# Nanobody variants against a Leptospira response regulator

The target was a putative two-component response regulator from Leptospira.

Target sequence: MSIQALKHVLIVEDEEDIVEILRIALAFNSSYEVSFAKTGPEGLQKAIILQPDLILLDVLMPGMNGMELIEELKIFPETKNIPVAFITSRVLKNEILEYQKRGGIGVIEKPFAPLEISEKIQTLWEDFHHQ

Starting nanobody, numbered sequentially along the chain: EVQLVESGGGLVQPGGSLTLSCAASGFTFSNYFMAWYRQAPGKKRELVAMILTSGLTSYMDSVKGRFTISRDNAKNSVYLQMNSLRAEDTAVYYCAAELQPGGEGYDYWGQGTLVTVSS

Modelled complex:
């Protein structure tokens, strides 16, 4: 089967400064559109409504955090099959294993290089579909 | 200088129709995703419909088939046609502009227009 092109990414990130950095960093990207959500509940609603191809979750958020959000995404038929990756500064080996147990397809470490983030996202998408 | 001005709200009977309009100024309209959100009393604000820069539309389940979002980039306007209105559609409706990567500016919100569905 051919791999579908990545068309839409949802990013769930509560810190406005980090959202602005991601907007700037993804400006070198012309292959997909990006939506943002600033809370876990907003992220869940947007995932259900917009049906993105890929969801990136910040792990550390107040209220519903990224680990809770991936569990919620698995409950709904509309979102349970959408691949999820994490954006986080928490990258110890035991933490990465926990992300994998929760069904995350990968991790992008913070801080990230602006010129590299678009390619890292594309690589996660391609690896998910090629393996 | 940036404005999103909603209009078209009002009182309507169940089963009725309304068209909401949102006029935008002060930013490059065609580069934004446009959306309608609503907030009923005592409830959290929720996304109702969104139209992407590609023209793709998405709706919350409870309004699919009843509401239609559209945009007119020449008039810098976004619309929400609401048909078969129900009491649960009663809310303040907000127009929102959501910035894409590579664009300049911020996300913007209108002041809201009230829709009341009551007999």
């Amino acid at each position: 089967m051919s791999i579908q092109a990545l068309k839409h990414v949802l990013i769930v990130e509560d810190e406005e400064d980090i959202v602005e950095i991601l907007r700037i960093a993804l400006a070198f990207n012309s292959s997909y559109e990006v939506s943002f959500a600033k809370t876990g509940p907003e992220g869940l609603q947007k995932a259900i409504i917009l049906q993105p191809d890929l969801i990136l979750l910040d792990v550390l958020m107040p209220g519903m955090n990224g680990m809770e959000l991936i569990e919620e995404l698995k409950i709904f038929p509309e979102t349970k099959n959408i691949p999820v990756a994490f954006i986080t500064s928490r990258v110890l080996k035991n933490e990465i294993l926990e992300y994998q147990k929760r069904g995350g397809i990968g991790v992008i470490e913070k801080p990230f290089a602006p010129l590299e983030i678009s390619e890292k996202i594309q690589t996660l998408w391609e690896d998910f579909h090629h393996q | 200088e940036v404005q999103l001005v909603e209009s078209g709200g009002g009182l309507v009977q169940p089963g009725g129709s309304l068209t909401l309009s949102c006029a935008a100024s002060g930013f490059t309209f065609s580069n934004y995703f446009m959306a309608w959100y609503r907030q009923a009393p005592g409830k959290k604000r929720e996304l109702v419909a969104m139209i992407l820069t590609s023209g793709l539309t998405s709706y919350m389940d409870s309004v699919k088939g009843r509401f239609t979002i559209s945009r007119d980039n020449a008039k810098n306007s976004v619309y929400l046609q609401m048909n078969s209105l129900r009491a649960e559609d009663t809310a303040v409706y907000y127009c929102a502009a959501e910035l894409q990567p590579g664009g300049e500016g911020y996300d913007y919100w209108g002041q809201g227009t009230l829709v009341t569905v009551s007999s």

Computation, not experiment, underlies every structure and every effect on binding reported here.

## Step 1: G105E

G105E, in the binder's CDR3, was expected to weaken the complex. The glycine had made no lasting contact with the target, and the glutamate variant could not be placed reliably, so the contacts offered no explanation. The starting design remained the current lead.

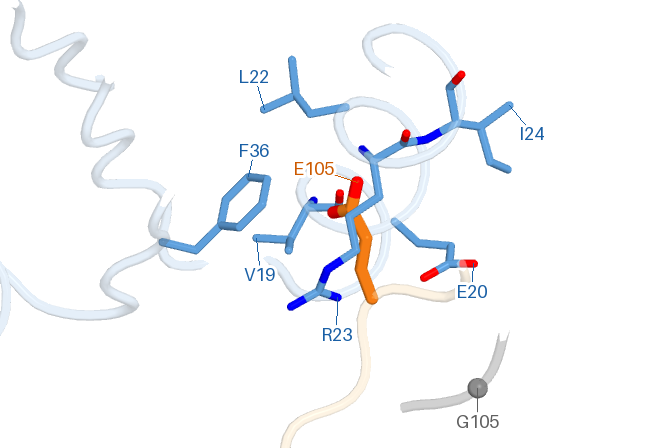
G105E laid onto the earlier pose near target E20 and R23, with the old side chain gray, the new one orange and target residues blue. Dashes in these pictures mark polar contacts in a single prediction; the description keeps to bonds found in a majority of the models.

## Step 2: F33H

F33H in CDR1 sent predicted binding far above that of the current lead. Histidine rested against target E33 as phenylalanine had, but added a hydrogen bond to the backbone of target V34. Binder Q100 gave up its own bond to that backbone and settled against target E33, while binder D107 gained a salt bridge with target K38. A ring able to both pack and hydrogen-bond probably suited this strand better than a purely nonpolar one. The change was carried forward.

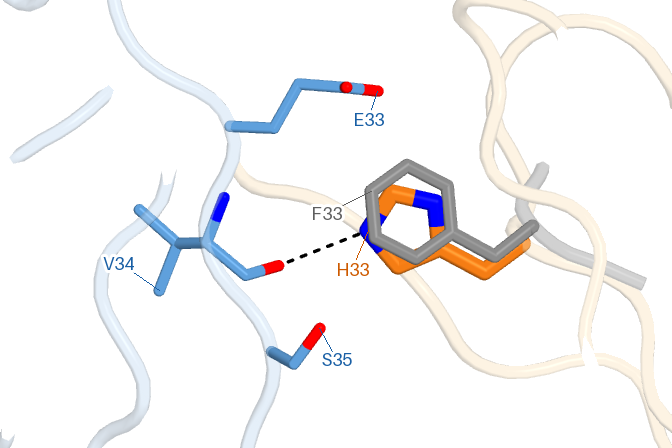
F33H beside target E33, V34 and S35.

## Step 3: S58W

Under S58W, the modelled affinity fell sharply. The small CDR2 serine had fitted against I49 and L50 on a target helix, whereas the tryptophan variant had no dependable binding position. Although those neighbours were hydrophobic, there was probably too little room for an indole ring. Serine was retained.

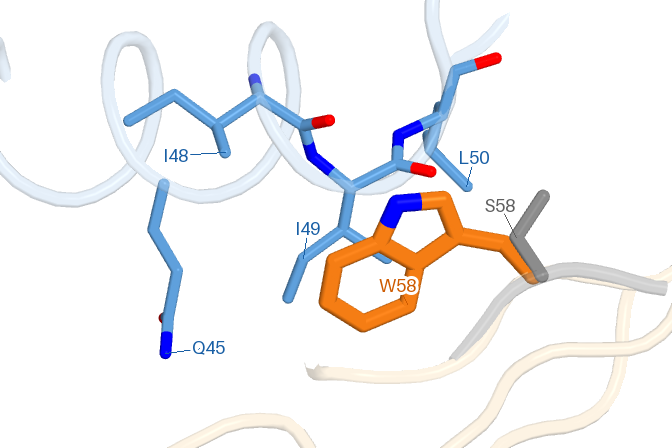
S58W laid onto the earlier pose near target I49 and L50.

## Step 4: L52F

L52F, in CDR2, was predicted to weaken the complex greatly. Phenylalanine kept leucine's contacts with target H8 and E33 and also reached target L50. However, target E33 lost a backbone hydrogen bond from binder T53 and its packing with binder Q100. The larger ring may have won its extra contact by displacing its neighbours, and the change was dropped.

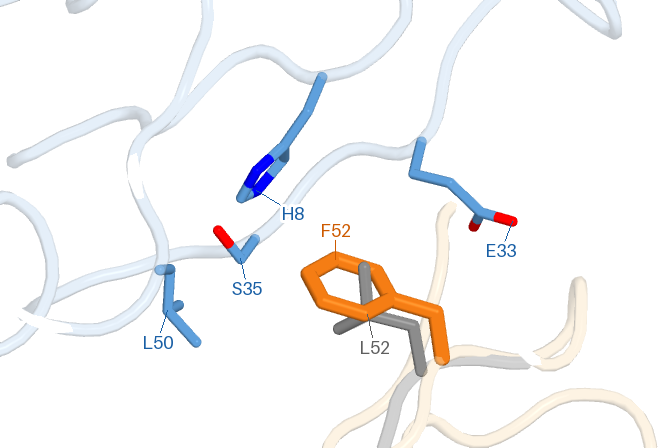
L52F among target H8, E33, S35 and L50.

## Step 5: L52D

L52D left computed binding far below that of the current lead. Leucine had lain against target H8 and E33, but with aspartate no reliable arrangement emerged. Removing nonpolar surface and placing a negative charge near target E33 could both have contributed. Leucine stayed.

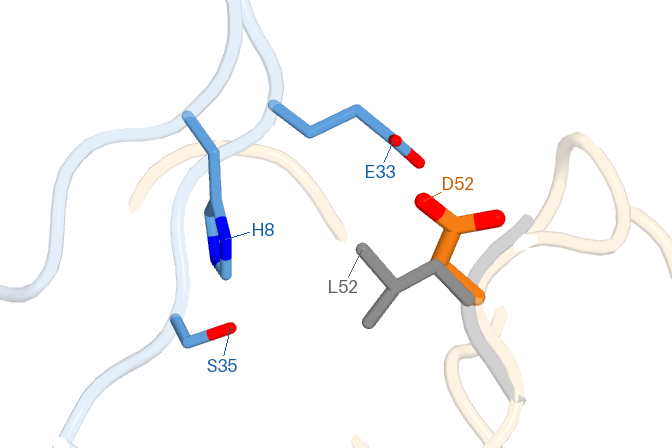
L52D laid onto the earlier pose near target H8, E33 and S35.

## Step 6: L56R

With L56R, the predicted affinity rose. This CDR2 leucine had lacked a steady partner, while arginine hydrogen-bonded to the backbone of target L50 and Q51. Binder Q100 also gained bonds to the backbone of target Y32 and V34. Arginine's length and hydrogen-bond donors probably let it engage carbonyl groups that leucine could not use. F33H/L56R became the current lead.

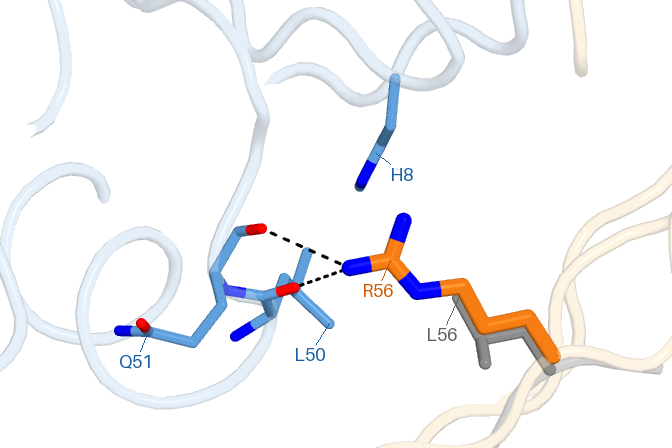
L56R beside target H8, L50 and Q51.

## Step 7: M50G

M50G, in CDR2, was expected to leave the complex much weaker. Methionine had packed against target L50, and glycine held no persistent contact. Binder L47 picked up a contact with target L50, but binder Q100 lost its bonds to the backbone of target Y32 and V34. Deleting the side chain probably left a hydrophobic gap that was poorly filled. Methionine was kept.

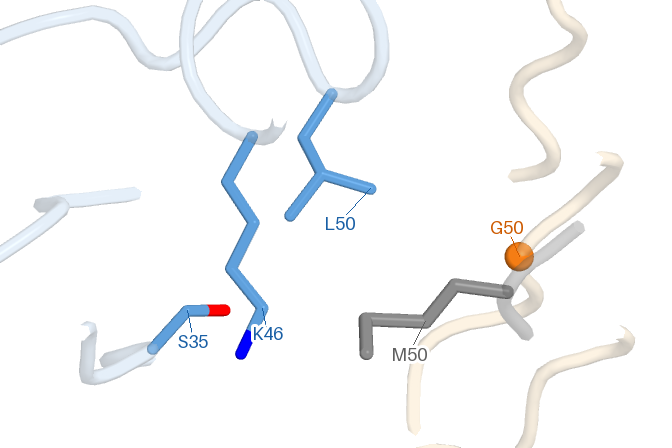
M50G near target S35, K46 and L50.

## Step 8: E98Q

E98Q in CDR3 brought predicted binding down steeply from the current lead. Glutamate had formed a salt bridge with target K46, and the glutamine variant could not be positioned with confidence. Because glutamine is similar in size but neutral, the result suggested that the charge itself mattered. The change was discarded.

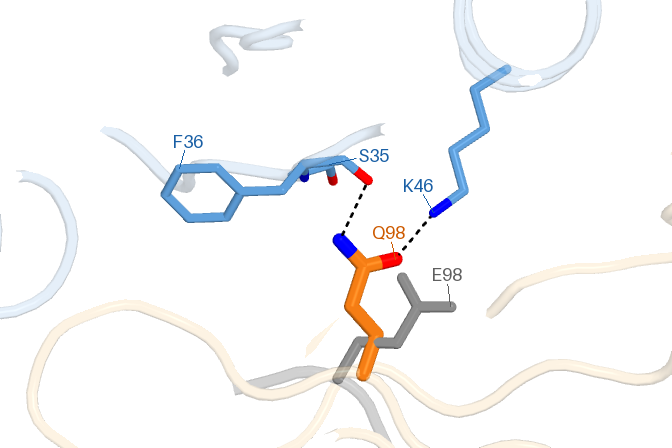
E98Q near target S35, F36 and K46.

## Step 9: L52N

Under L52N, the computed affinity dropped markedly. Leucine's packing against target H8 and E33 gave way to an uncertain binding arrangement. Since asparagine is neutral, charge repulsion alone could not account for the losses with polar residues here, and missing hydrophobic contact seemed the likelier shared cause. The current lead stood.

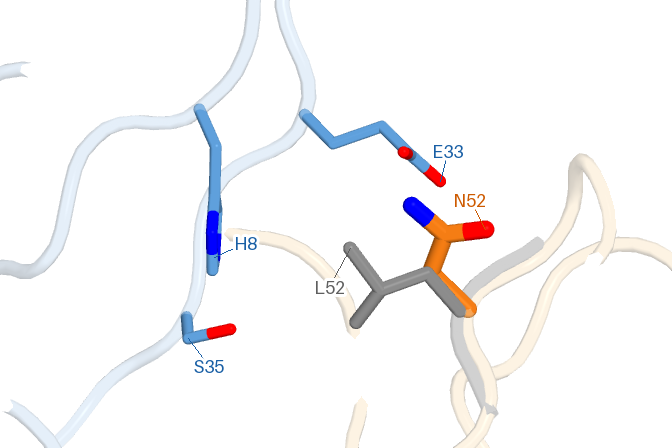
L52N laid onto the earlier pose near target H8, E33 and S35.

## Step 10: L52I

L52I was predicted to weaken the complex. Isoleucine preserved the contact with target E33 but lost the one with target H8. It matches leucine in size and nonpolar character but branches closer to the backbone, so shape apparently mattered too. The penalty was milder than for the earlier replacements, but leucine was retained.

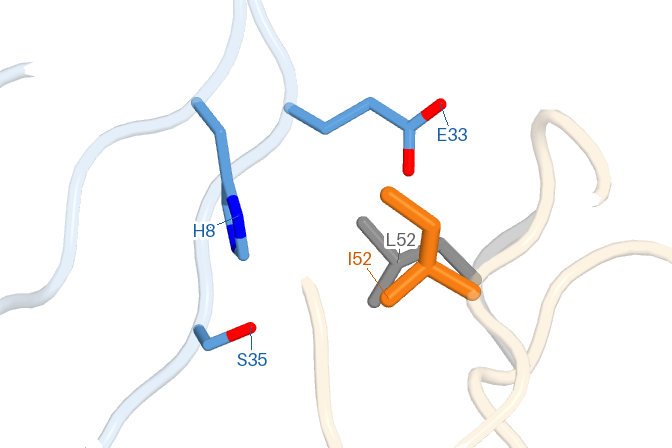
L52I beside target H8, E33 and S35.

## Step 11: G105E

G105E, now made on the F33H/L56R background, raised predicted binding above that of the current lead. Where glycine had lacked a stable contact, glutamate packed against target E20, despite their like charges. Binder H33 shifted its packing from target E33 to S35, binder L47 added packing against target Q45, and binder L99 met target F36. Binder Q100 lost its contacts with target Y32 and E33.

This rearranged packing may have outweighed the repulsion, although the contacts did not clearly explain the reversal from step 1. The effect evidently depended on the rest of the binder. F33H/L56R/G105E became the current lead.

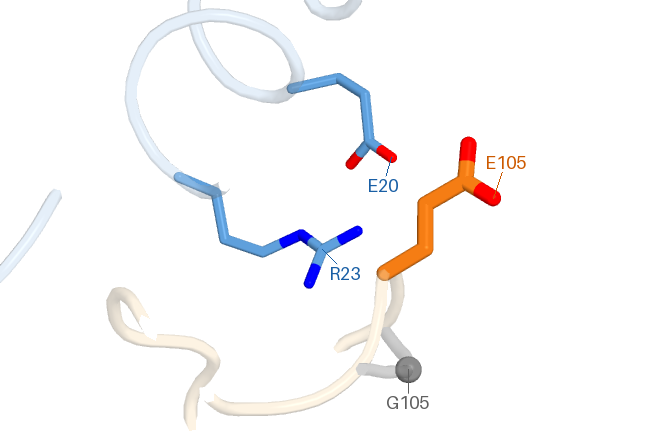
G105E beside target E20 and R23.

## Step 12: L99Y

With L99Y in CDR3, the modelled affinity fell a long way. Tyrosine kept leucine's contact with target F36 and added one with target R23, while binder H33 slipped from target S35 back to E33. The bulkier ring may have disturbed the fit along the target strand. Leucine stayed.

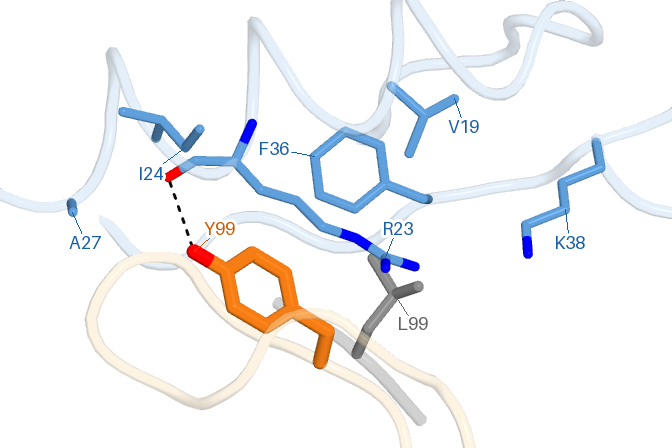
L99Y among target residues including R23, F36 and K38.

## Step 13: E105D

E105D was expected to loosen the complex. Aspartate remained near the negative charge of target E20 but no longer packed against it, and instead formed a salt bridge with target R23. The shorter side chain may have lost more in packing than it gained from the ion pair. Glutamate was kept.

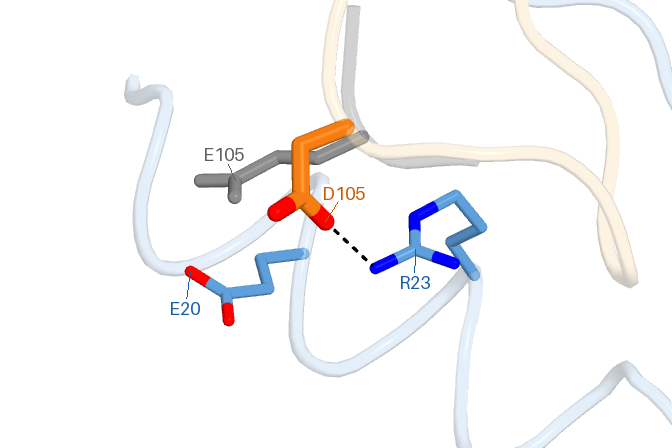
E105D beside target E20 and R23.

## Step 14: Y59F

Y59F in CDR2 left computed binding about level with the current lead. Both rings only grazed target I49, suggesting that the tyrosine hydroxyl contributed little to the interface. The change was not adopted.

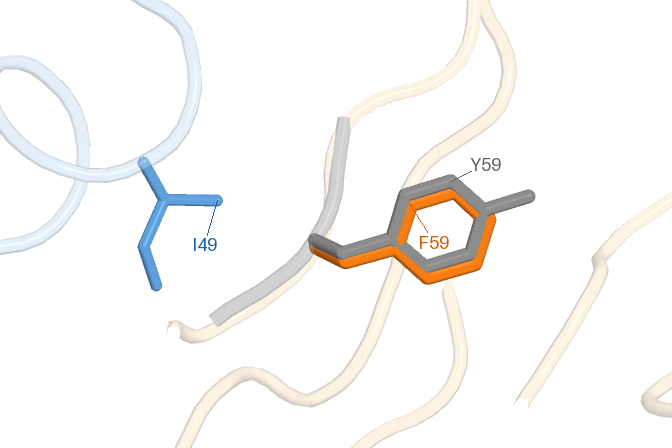
Y59F near target I49.

## Step 15: Q100Y

Under Q100Y, the predicted affinity declined sharply. The CDR3 glutamine had brushed target R23, V34 and F36, and tyrosine brushed only R23 and V34. Binder S58 gained a hydrogen bond to the backbone of target I49, but binder P101 lost its packing against target F36. The ring may have reshaped the loop, as its own faint contacts hardly explained so large a loss. Glutamine was retained.

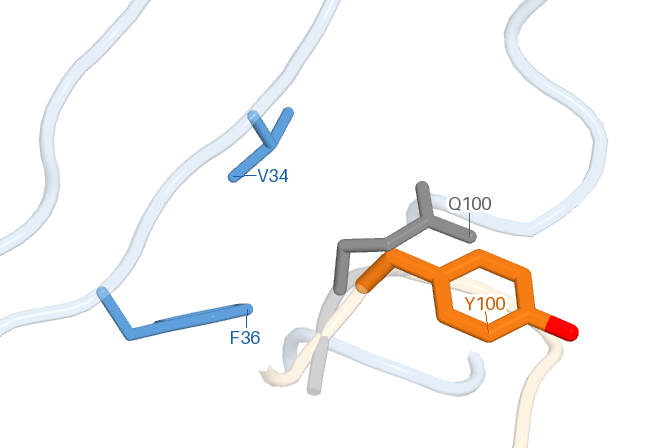
Q100Y near target V34 and F36.

## Step 16: P101L

P101L, in CDR3, was predicted to weaken the complex severely. Proline had nestled between target helix residues R23 and L26 and strand residues V34 and F36, whereas leucine reached only target A27. Binder H33 also lost target S35, and framework residue L47 lost its packing and backbone hydrogen bond with target Q45. Proline's compact, rigid ring probably both filled this site and held the loop in shape. It stayed in place.

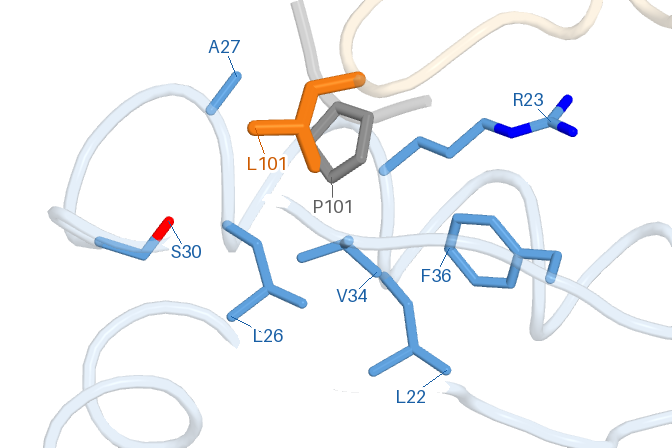
P101L among target residues including R23, L26, A27, V34 and F36.

## Step 17: L52N

L52N, repeated with binder E105 present, put predicted binding far below that of the current lead. Leucine had still been resting against target H8 and E33, and the asparagine variant again lacked a trustworthy placement. The apparent need for nonpolar packing here had survived the change of background, and leucine was kept.

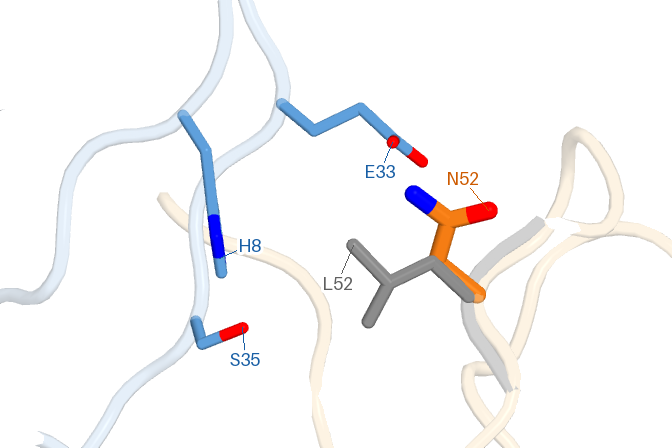
L52N laid onto the earlier pose beside target H8, E33 and S35.

## The final design and what the target favors

The best design was F33H/L56R/G105E. It ranked far above the start in predicted binding, and its interface was modelled with confidence.

Final sequence: EVQLVESGGGLVQPGGSLTLSCAASGFTFSNYHMAWYRQAPGKKRELVAMILTSGRTSYMDSVKGRFTISRDNAKNSVYLQMNSLRAEDTAVYYCAAELQPGGEEYDYWGQGTLVTVSS

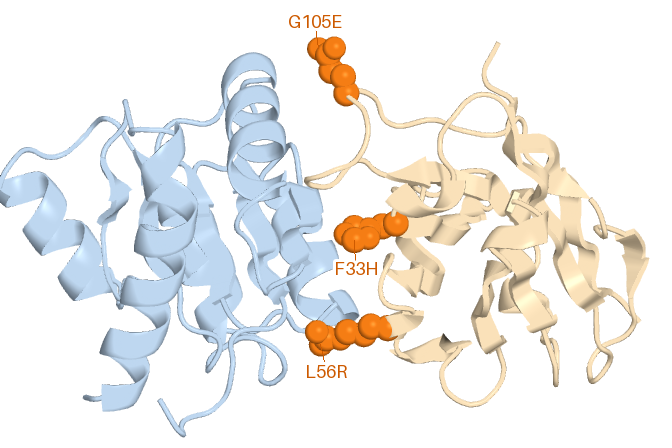
The whole final complex, with the target pale blue, the binder pale orange and the side chains of F33H/L56R/G105E as orange spheres.

Along the target strand from E33 to F36, the predictions favored close packing combined with hydrogen bonds. Binder H33 supplied a polar ring that bonded to the target V34 backbone, binder T53 and S54 bonded to target E33, and binder L52 was preferred over every larger, polar or differently branched replacement tried. In CDR3, they favored leucine at 99 against target F36, glutamine over tyrosine at 100, and proline at 101 between helix and strand.

At target I49 and L50, the modelled interface used the binder's nonpolar L47, M50 and M60 and its small S58, with the negative charge of binder E98 paired to nearby target K46. Arginine was favored at binder position 56, although its backbone bonds were not among the final model's main contacts. Glutamate was favored at binder position 105, but only with F33H/L56R present.

The predictions argued against larger aromatic residues at binder positions 52, 58, 99 and 100, and against removing the side chain at 50, the charge at 98 or the proline at 101. An added contact was a poor guide by itself, since several variants gained one while losing others and ranked lower.